# Shaping a minibinder against a DUF2087 protein

Our target was a DUF2087 domain-containing protein from Bacilli. Its binding site was largely helical, bringing together residues from the start and middle of the chain, along with neighboring loops.

The target sequence: HRLVVLEELSGHFDVGTTYTEKEVNDKLTPFYDDYAVLRRYLIEYGFLERSADGSSYWRKGETGMDSKDYKKQMKQLAKEVKTEGGVYQIKNLHNDKIYIGSTPNIKTLNGVKFTLKTNTHQNKELQNEWNTYGADAFSIEMLETIKREEEKALSKKDLLKLEAKWLEKLQPYGEKGYHSPKADTKEK

The starting design, a minibinder of 64 residues: QDDFDIKGIMLFAAFWLKDIEDMEEEIEEMEKKGKDASKLKKKLKIRKKNYLKQLVYVMMLEDQ

Computed backbone of the complex, before any changes:
């Protein structure tokens, strides 16, 4: 896992270009708050090199490393997990605004919470309020679960249909929530 | 309590990667039909960047 992540990060640097430490930091800061740790990892694992006095950094030459096996393993992970999926609610307890989402697997809710912690959630309004009020101001709970029957797969269509039902029921728009009516219904 | 289950986080990341791949296929089909995919390409770039950021944070959790 670590090598694949570091290789992907190294792809943000051009082969044959020399960078200052500040320029390296500026390229890494979007990915982690303590970018100096990332910079140290990239040096330690051989993806970047630096001069003895630390004045210059450069990408170690093109490796041609193929991450296709990693992507294949991730796809298999998503297929082999057997569990319940459904529709969940994230509620801001301070203002009662809600976000409605769906998941094929309730174990992914830890990942949803982690996206909010790491400032990577897709809903910007929810993310901004999470950052403002803090994690303790929010509740996350399942509204409805669908048990995976032995011979039936939980499809994306089934989840979107169930999600649409809850969006219609709860109307989480404007002051009531983090959704936009046009983004969720029309067009597409 | 901020104790995150790495397995659940990686499962979420696996579905995120699938979403990225679906977007790449949609862009490819739009371009085959001569449609303008520039908005979707911008969304994809942001999704990929945040995906990598998420993986970096998982890496740091595993190192604790």
């Amino acid at each position: 896992h670590r090598l694949v992540v570091l290789e992907e990060l190294s792809g943000h640097f051009d082969v044959g270009t020399t960078y200052t430490e500040k320029e390296v930091n500026d390229k890494l800061t979007p990915f982690y708050d303590d970018y100096a740790v990332l910079r140290r990892y990239l040096i330690e694992y051989g993806f970047l090199e630096r001069s003895a006095d630390g004045s210059s950094y450069w990408r170690k030459g093109e490796t041609g490393m193929d991450s296709k096996d990693y992507k294949k393993q991730m796809k298999q992970l998503a297929k082999e997990v057997k569990t319940e999926g459904g529709v969940y609610q994230i509620k801001n307890l301070h203002n009662d605004k809600i976000y409605i989402g769906s998941t094929p697997n309730i174990k992914t809710l830890n990942g949803v919470k982690f996206t909010l912690k790491t400032n990577t959630h897709q809903n910007k309004e929810l993310q901004n309020e999470w950052n403002t009020y803090g994690a303790d101001a929010f509740s996350i709970e399942m509204l409805e679960t669908i048990k995976r029957e032995e011979e039936k797969a939980l499809s994306k269509k089934d989840l979107l249909k169930l999600e649409a039902k809850w969006l219609e029921k709860l109307q989480p728009y404007g002051e009531k929530g983090y959704h936009s009516p046009k983004a969720d219904t029309k067009e597409k | 309590q901020d104790d995150f289950d790495i397995k659940g986080i990686m499962l979420f990341a696996a579905f995120w990667l699938k979403d990225i791949e679906d977007m790449e296929e949609e862009i490819e089909e739009m371009e085959k039909k001569g449609k303008d995919a520039s908005k979707l390409k911008k969304k994809l770039k942001i999704r990929k960047k945040n995906y990598l950021k998420q993986l970096v944070y998982v890496m740091m959790l595993e190192d604790q």

Nobody measured binding here; every structure and outcome came from computational prediction.

The binder met the site mainly through two helices. The first lay along target residues such as M74, T108 and G111, the second ran past T120, F31 and Y41, and both reached target F114. At each step, a script made one or two replacements in the baseline, meaning the best design so far, and the variant was ranked against it. Replacements were always in the binder.

## Around target F114 and the polar edges

We began with I9L/V58R. In the binder's first helix, I9 rested against target G111 and F114, while V58 reached F114 from the second. The variant ranked worse. L9 kept only F114, and R58 held that ring while hydrogen bonding to target H1 and Y70. Meanwhile, binder M10 lost target H1 and M74, so the new bonds may have come at the expense of existing packing.

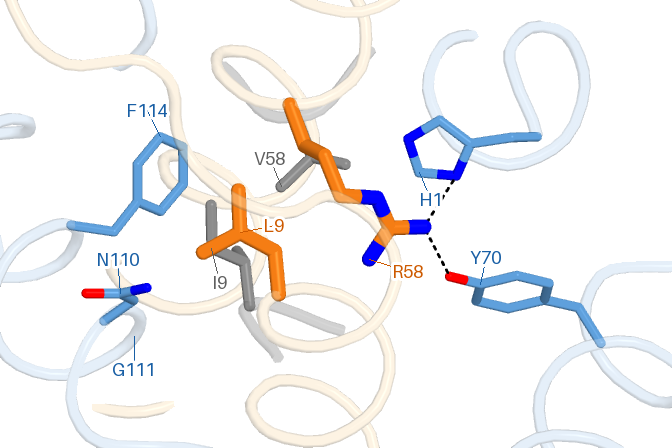
I9L/V58R near target H1, Y70, G111 and F114, with old side chains in gray, new ones in orange and target residues in blue. Each close-up shows one of several predicted models, with close polar atoms joined by dashes; the discussion ignores those that don't recur across predictions.

Next came K49E/Q54R. Binder K49 lay against target P30 and F31, and Q54 touched F114 and T115 while hydrogen bonding to T118. This pair also ranked worse, and the binder could not be placed reliably. The charge reversal or the longer arginine might have been responsible, but there were no trustworthy contacts to consult.

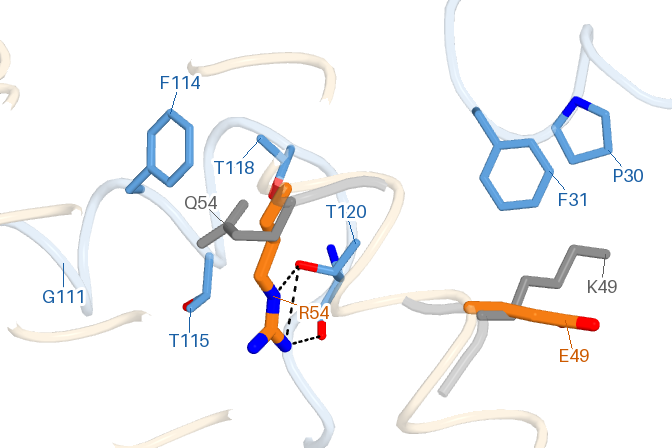
K49E/Q54R with target P30, F31, F114, T115 and T118.

Still working from the starting design, the following step made G8D/N50D. Binder G8 only grazed target K107, T108 and G111, and N50 sat against T120. The result ranked better and became the baseline. D8 now lay against target K107 and N110, with a hydrogen bond to N110, while D50 kept T120 and formed a salt bridge with K124. Both carboxylates had landed near lysines, which plausibly helped, although their shares could not be separated.

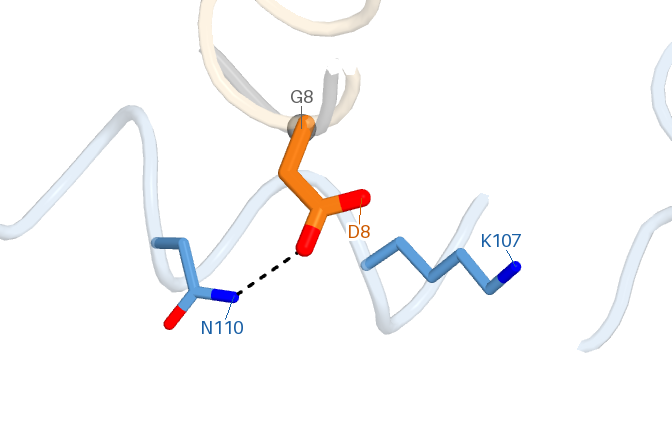
G8D beside target K107 and N110.

## The aromatic contacts of both helices

In F15Y/R47W, the binder's original phenylalanine contacted target A78, P104 and T108, and its arginine leaned on Q122. The design ranked worse. Y15 kept those neighbors and added target N105, but W47 hardly reached Q122, and the bridge from binder D50 to target K124 disappeared. That loss, or the cost of putting a hydroxyl into a packed spot, could have explained the drop.

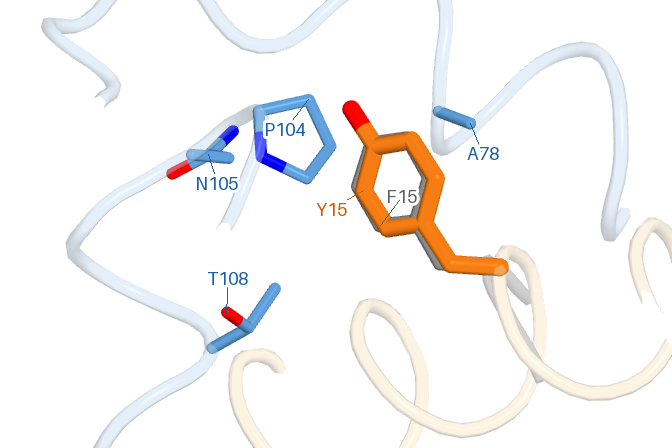
F15Y among target A78, P104, N105 and T108.

F12L came alone, replacing a binder ring that covered target T108, G111, V112 and T115. Leucine ranked worse. It retained the other partners but fell short of T115, and binder D8, R47 and D50 each lost some packing too. Being hydrophobic was apparently not enough: a broad ring probably covered the surface over a glycine more fully.

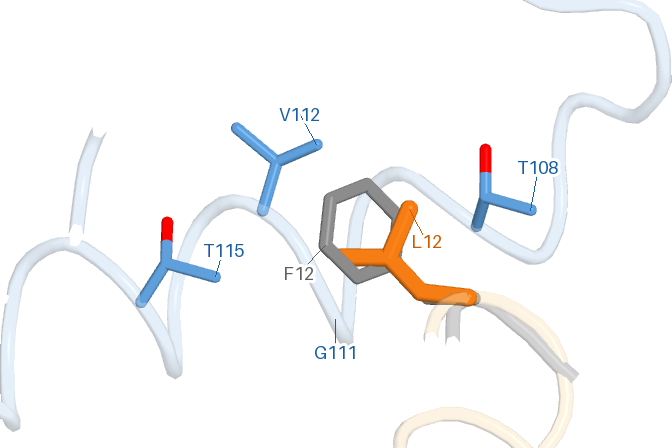
F12L against target T108, G111, V112 and T115.

Then we had F15Y/K53E. Binder F15 again started against target A78, P104 and T108, while K53 stretched along F31 and T120. This combination ranked far worse, with no dependable binding arrangement. Glutamate may have been a poor substitute for lysine's long, positively charged side chain, especially a turn away from the binder's own D50. The tyrosine, now present in two setbacks, remained a suspect as well.

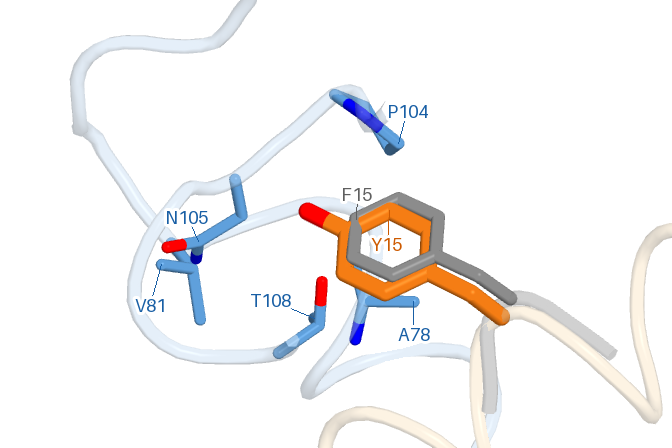
F15Y with target A78, V81, P104, N105 and T108.

Y57K/M60W took one aromatic side chain out of the second helix and put another in. Y57 had touched target Y32, F114 and T118, and M60 had nestled among Y32, V37, L38 and Y41. The variant ranked far worse, and its position on the target was uncertain. Lysine would offer no flat face to the target's rings, and rigid tryptophan might not fit where flexible methionine had.

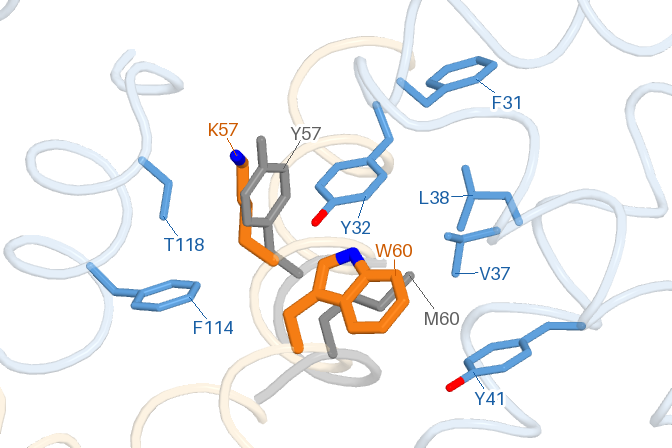
Y57K/M60W amid target Y32, V37, L38, Y41, F114 and T118.

## From target T118 and T120 across to M74

The next step was R47W/Q54D. Binder R47 rested on target Q122, while Q54 contacted F114 and T115 and hydrogen bonded to T118 and T120. This design ranked better, and both replacements were carried forward. W47 lay against Q122 and hydrogen bonded to it. D54 kept the bonds to both threonines and now packed against F114 and T120, while binder V58 regained contact with F114.

A short carboxylate may have suited those threonine hydroxyls especially well, though neither replacement was tested alone. R47W had now appeared in both a loss and a gain, a reminder of how little a pair's result reveals about either member.

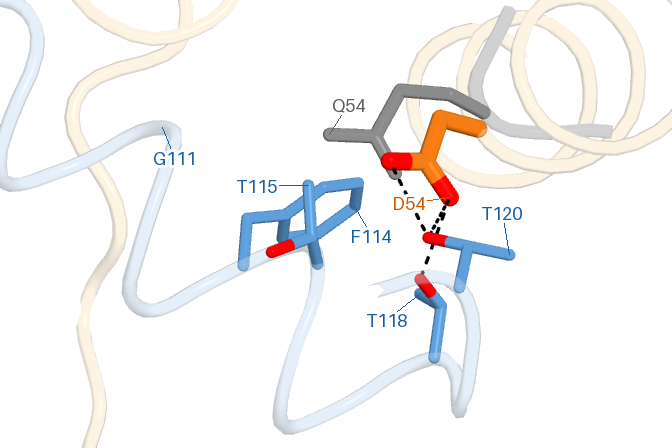
Q54D beside target F114, T115, T118 and T120.

I9L/V58T revisited two binder positions that both leaned on target F114. Modest as the chemistry looked, the pair ranked far worse. Both new residues still touched F114, and T58 added a hydrogen bond to target H1. Elsewhere, binder D8 lost its packing against N110, and binder L17 lost M74. These shifts did not readily explain so large a drop. As in the first step, leucine at 9 had come with a polar residue at 58, and either could have been at fault.

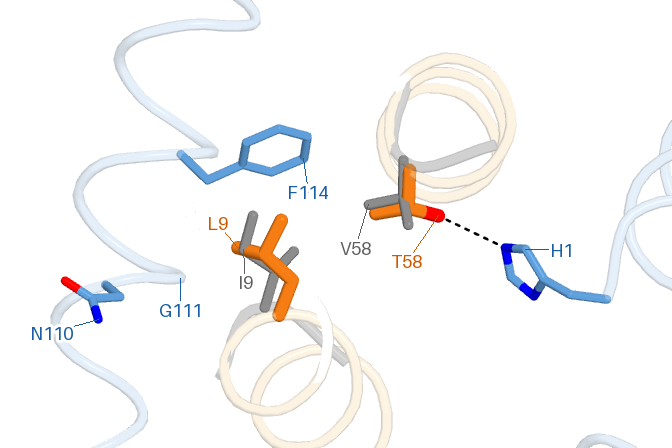
I9L/V58T near target H1, N110, G111 and F114.

A13L enlarged a first-helix residue that only brushed target M74. The leucine version ranked better and took over as the baseline. Yet L13 still made only glancing contact with M74, and binder W16 lost its packing against target T115, so the contacts did not account for the gain. Perhaps leucine supported the binder's own fold.

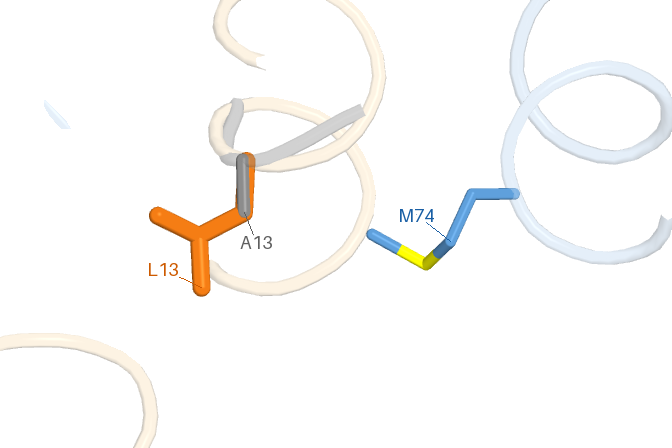
A13L next to target M74.

From there, L13V/L55F changed that same residue at the fringe of target M74, together with binder L55, which sat on target V5. It ranked far worse, and the prediction settled on no reliable complex. Valine branches close to the backbone and generally favors helices less than leucine, while phenylalanine might have crowded the start of the target chain.

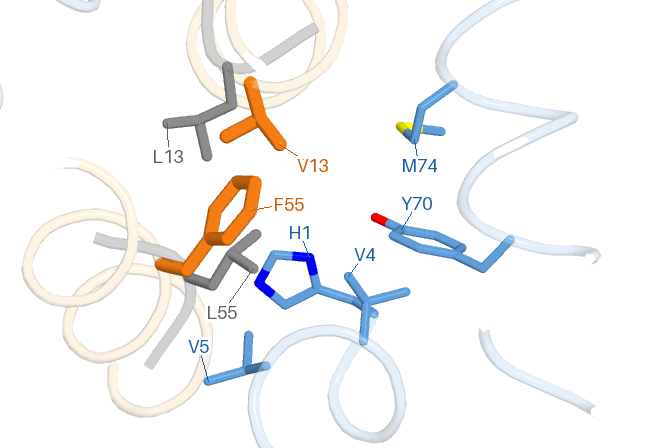
L13V/L55F with target H1, V4, V5, Y70 and M74.

What about W16L/D54T? Binder W16 skimmed target T115, T120 and Q122, whereas D54 packed against F114 and T120 and hydrogen bonded to T118 and T120. The outcome was a far worse ranking. L16 had no consistent target partner, and T54 kept only F114, without the hydrogen bonds. Their loss seemed the likeliest cause, since glutamine and aspartate had both made them, but removing the tryptophan could also have mattered.

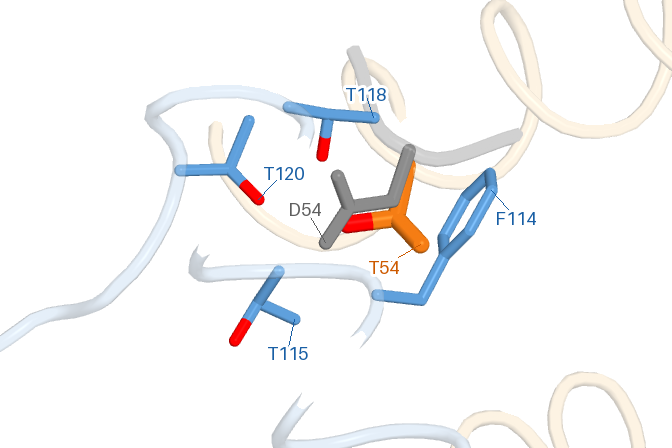
D54T facing target F114, T115, T118 and T120.

With D50G, the binder gave up a side chain that touched target T120 and formed the salt bridge to K124. This single replacement ranked worse. G50 scarcely reached T120 or Q122, and binder W47 lost its hydrogen bond to Q122. The result fit a useful role for the salt bridge, although glycine could also have loosened the helix.

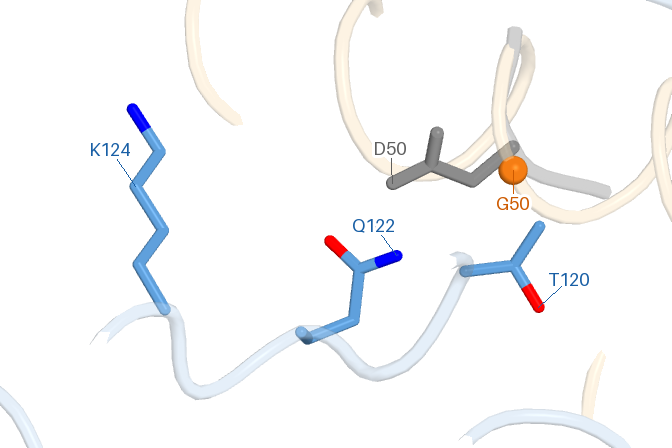
D50G near target T120, Q122 and K124.

## Target F114 and the patch around L77

L13V/V58W paired a smaller residue at 13 with a much larger one at 58. In the baseline, L13 lightly touched target M74 and V58 rested on F114. The variant ranked far worse and could not be docked with any certainty. Tryptophan may have been too bulky beside F114, but L13V had also been part of an earlier large drop, so the blame stayed unresolved.

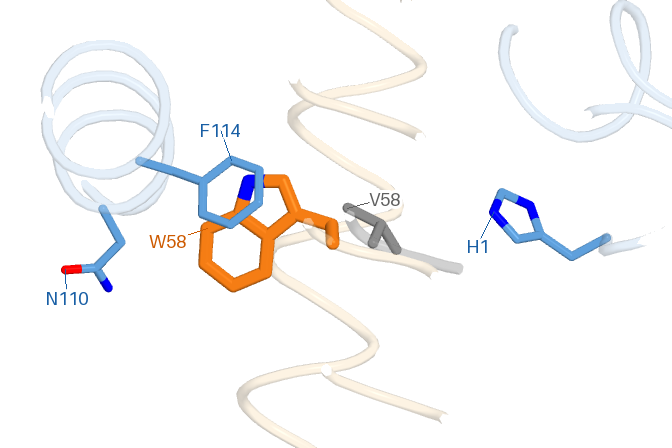
V58W, overlaid on the earlier design's pose, with target H1, N110 and F114.

In D8M/Y57F, both replacements removed polar groups. Binder D8 had contacted target K107 and hydrogen bonded to N110, and Y57 had lain against Y32, F114 and T118. Together they ranked far worse. F57 kept all the tyrosine's packing partners, whereas M8 retained K107 and lost N110 entirely. That pointed toward position 8, without ruling out a role for the tyrosine hydroxyl.

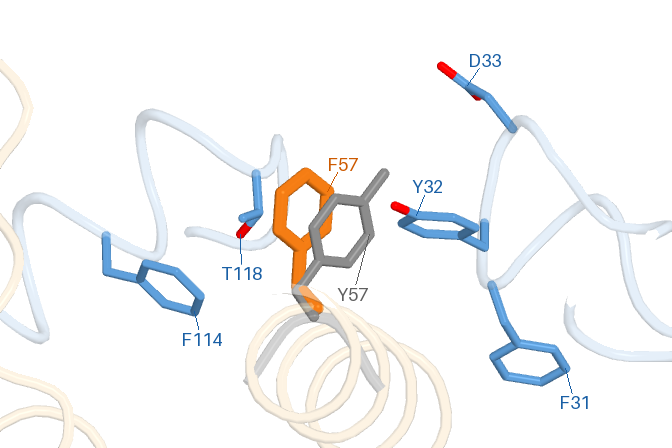
Y57F among target F31, Y32, D33, F114 and T118.

Another step brought I9F/L11T. Binder I9 touched target F114, and L11 occupied a patch formed by L77, V81, N105 and T108. This one ranked far worse. F9 spread across G111, F114 and T115, but T11 hardly reached its patch, and binder F4 lost target K113 and K117. The short, polar threonine probably left the patch underfilled, and the new ring may have displaced its neighbors.

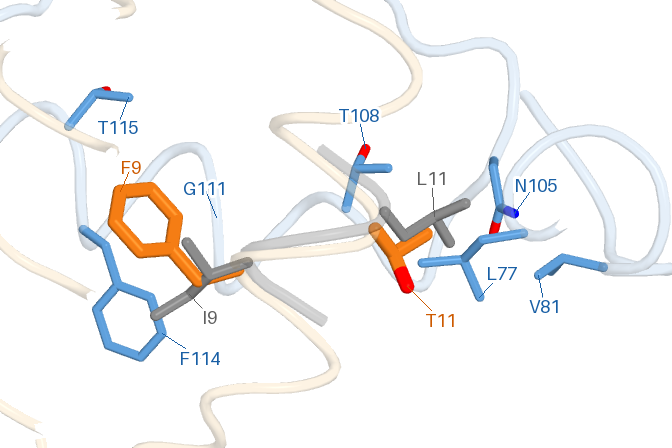
I9F/L11T with target L77, V81, N105, T108, G111, F114 and T115.

L11A changed only the leucine lying against target L77, V81, N105 and T108. Alanine ranked worse. It made just faint contact with L77 and T108, and a new contact between binder A14 and target A78 evidently did not compensate. Because alanine suits helices well, lost packing was the likelier explanation, in line with the threonine variant.

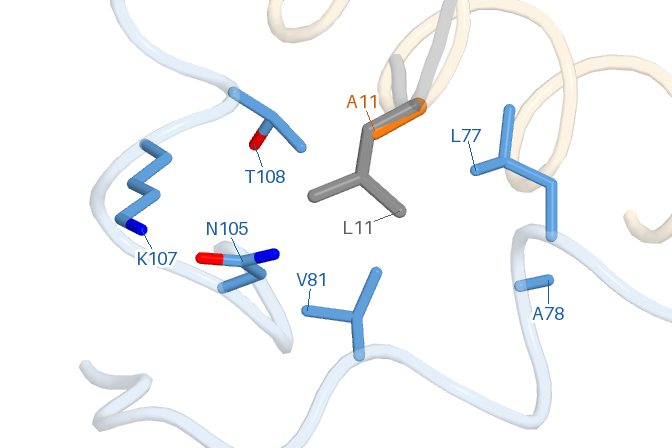
L11A beside target L77, A78, V81, N105, K107 and T108.

## The whole interface

The best design overall carried G8D/A13L/R47W/N50D/Q54D. It ranked far better than the start, and its interface was predicted with confidence.

Its sequence: QDDFDIKDIMLFLAFWLKDIEDMEEEIEEMEKKGKDASKLKKKLKIWKKDYLKDLVYVMMLEDQ

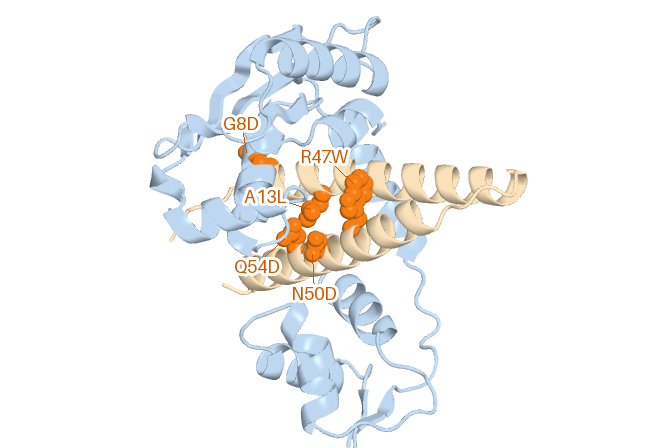
The final complex, with the target in pale blue, the binder in pale orange and side chains that differ from the start as orange spheres.

So what did this target want from a binder? The predictions favored a well-fitted hydrophobic center. On the first helix, that meant leucine at 11 for the patch around target L77 and phenylalanine at 12 over G111, each supported by a single replacement. Binder I9, Y57 and V58 gathered around target F114, F15 met P104, and M60 met Y32 and Y41, though the evidence for these came from pairs. Leucine was also preferred to alanine at 13, despite little target contact.

Around that center, the predictions favored short acidic side chains with specific partners: binder D8 by target K107 and N110, D50 opposite K124, and D54 hydrogen bonded to T118 and T120, accompanied by W47 against Q122.

They argued against shrinking binder positions 11, 12 or 50. More tentatively, they disfavored polar or bulky residues at 58, valine at 13, tyrosine at 15, charge reversal at 49 or 53, and giving up the hydrogen bonds at 8 and 54. An added contact was no guarantee of better predicted binding, particularly when established contacts were lost along the way.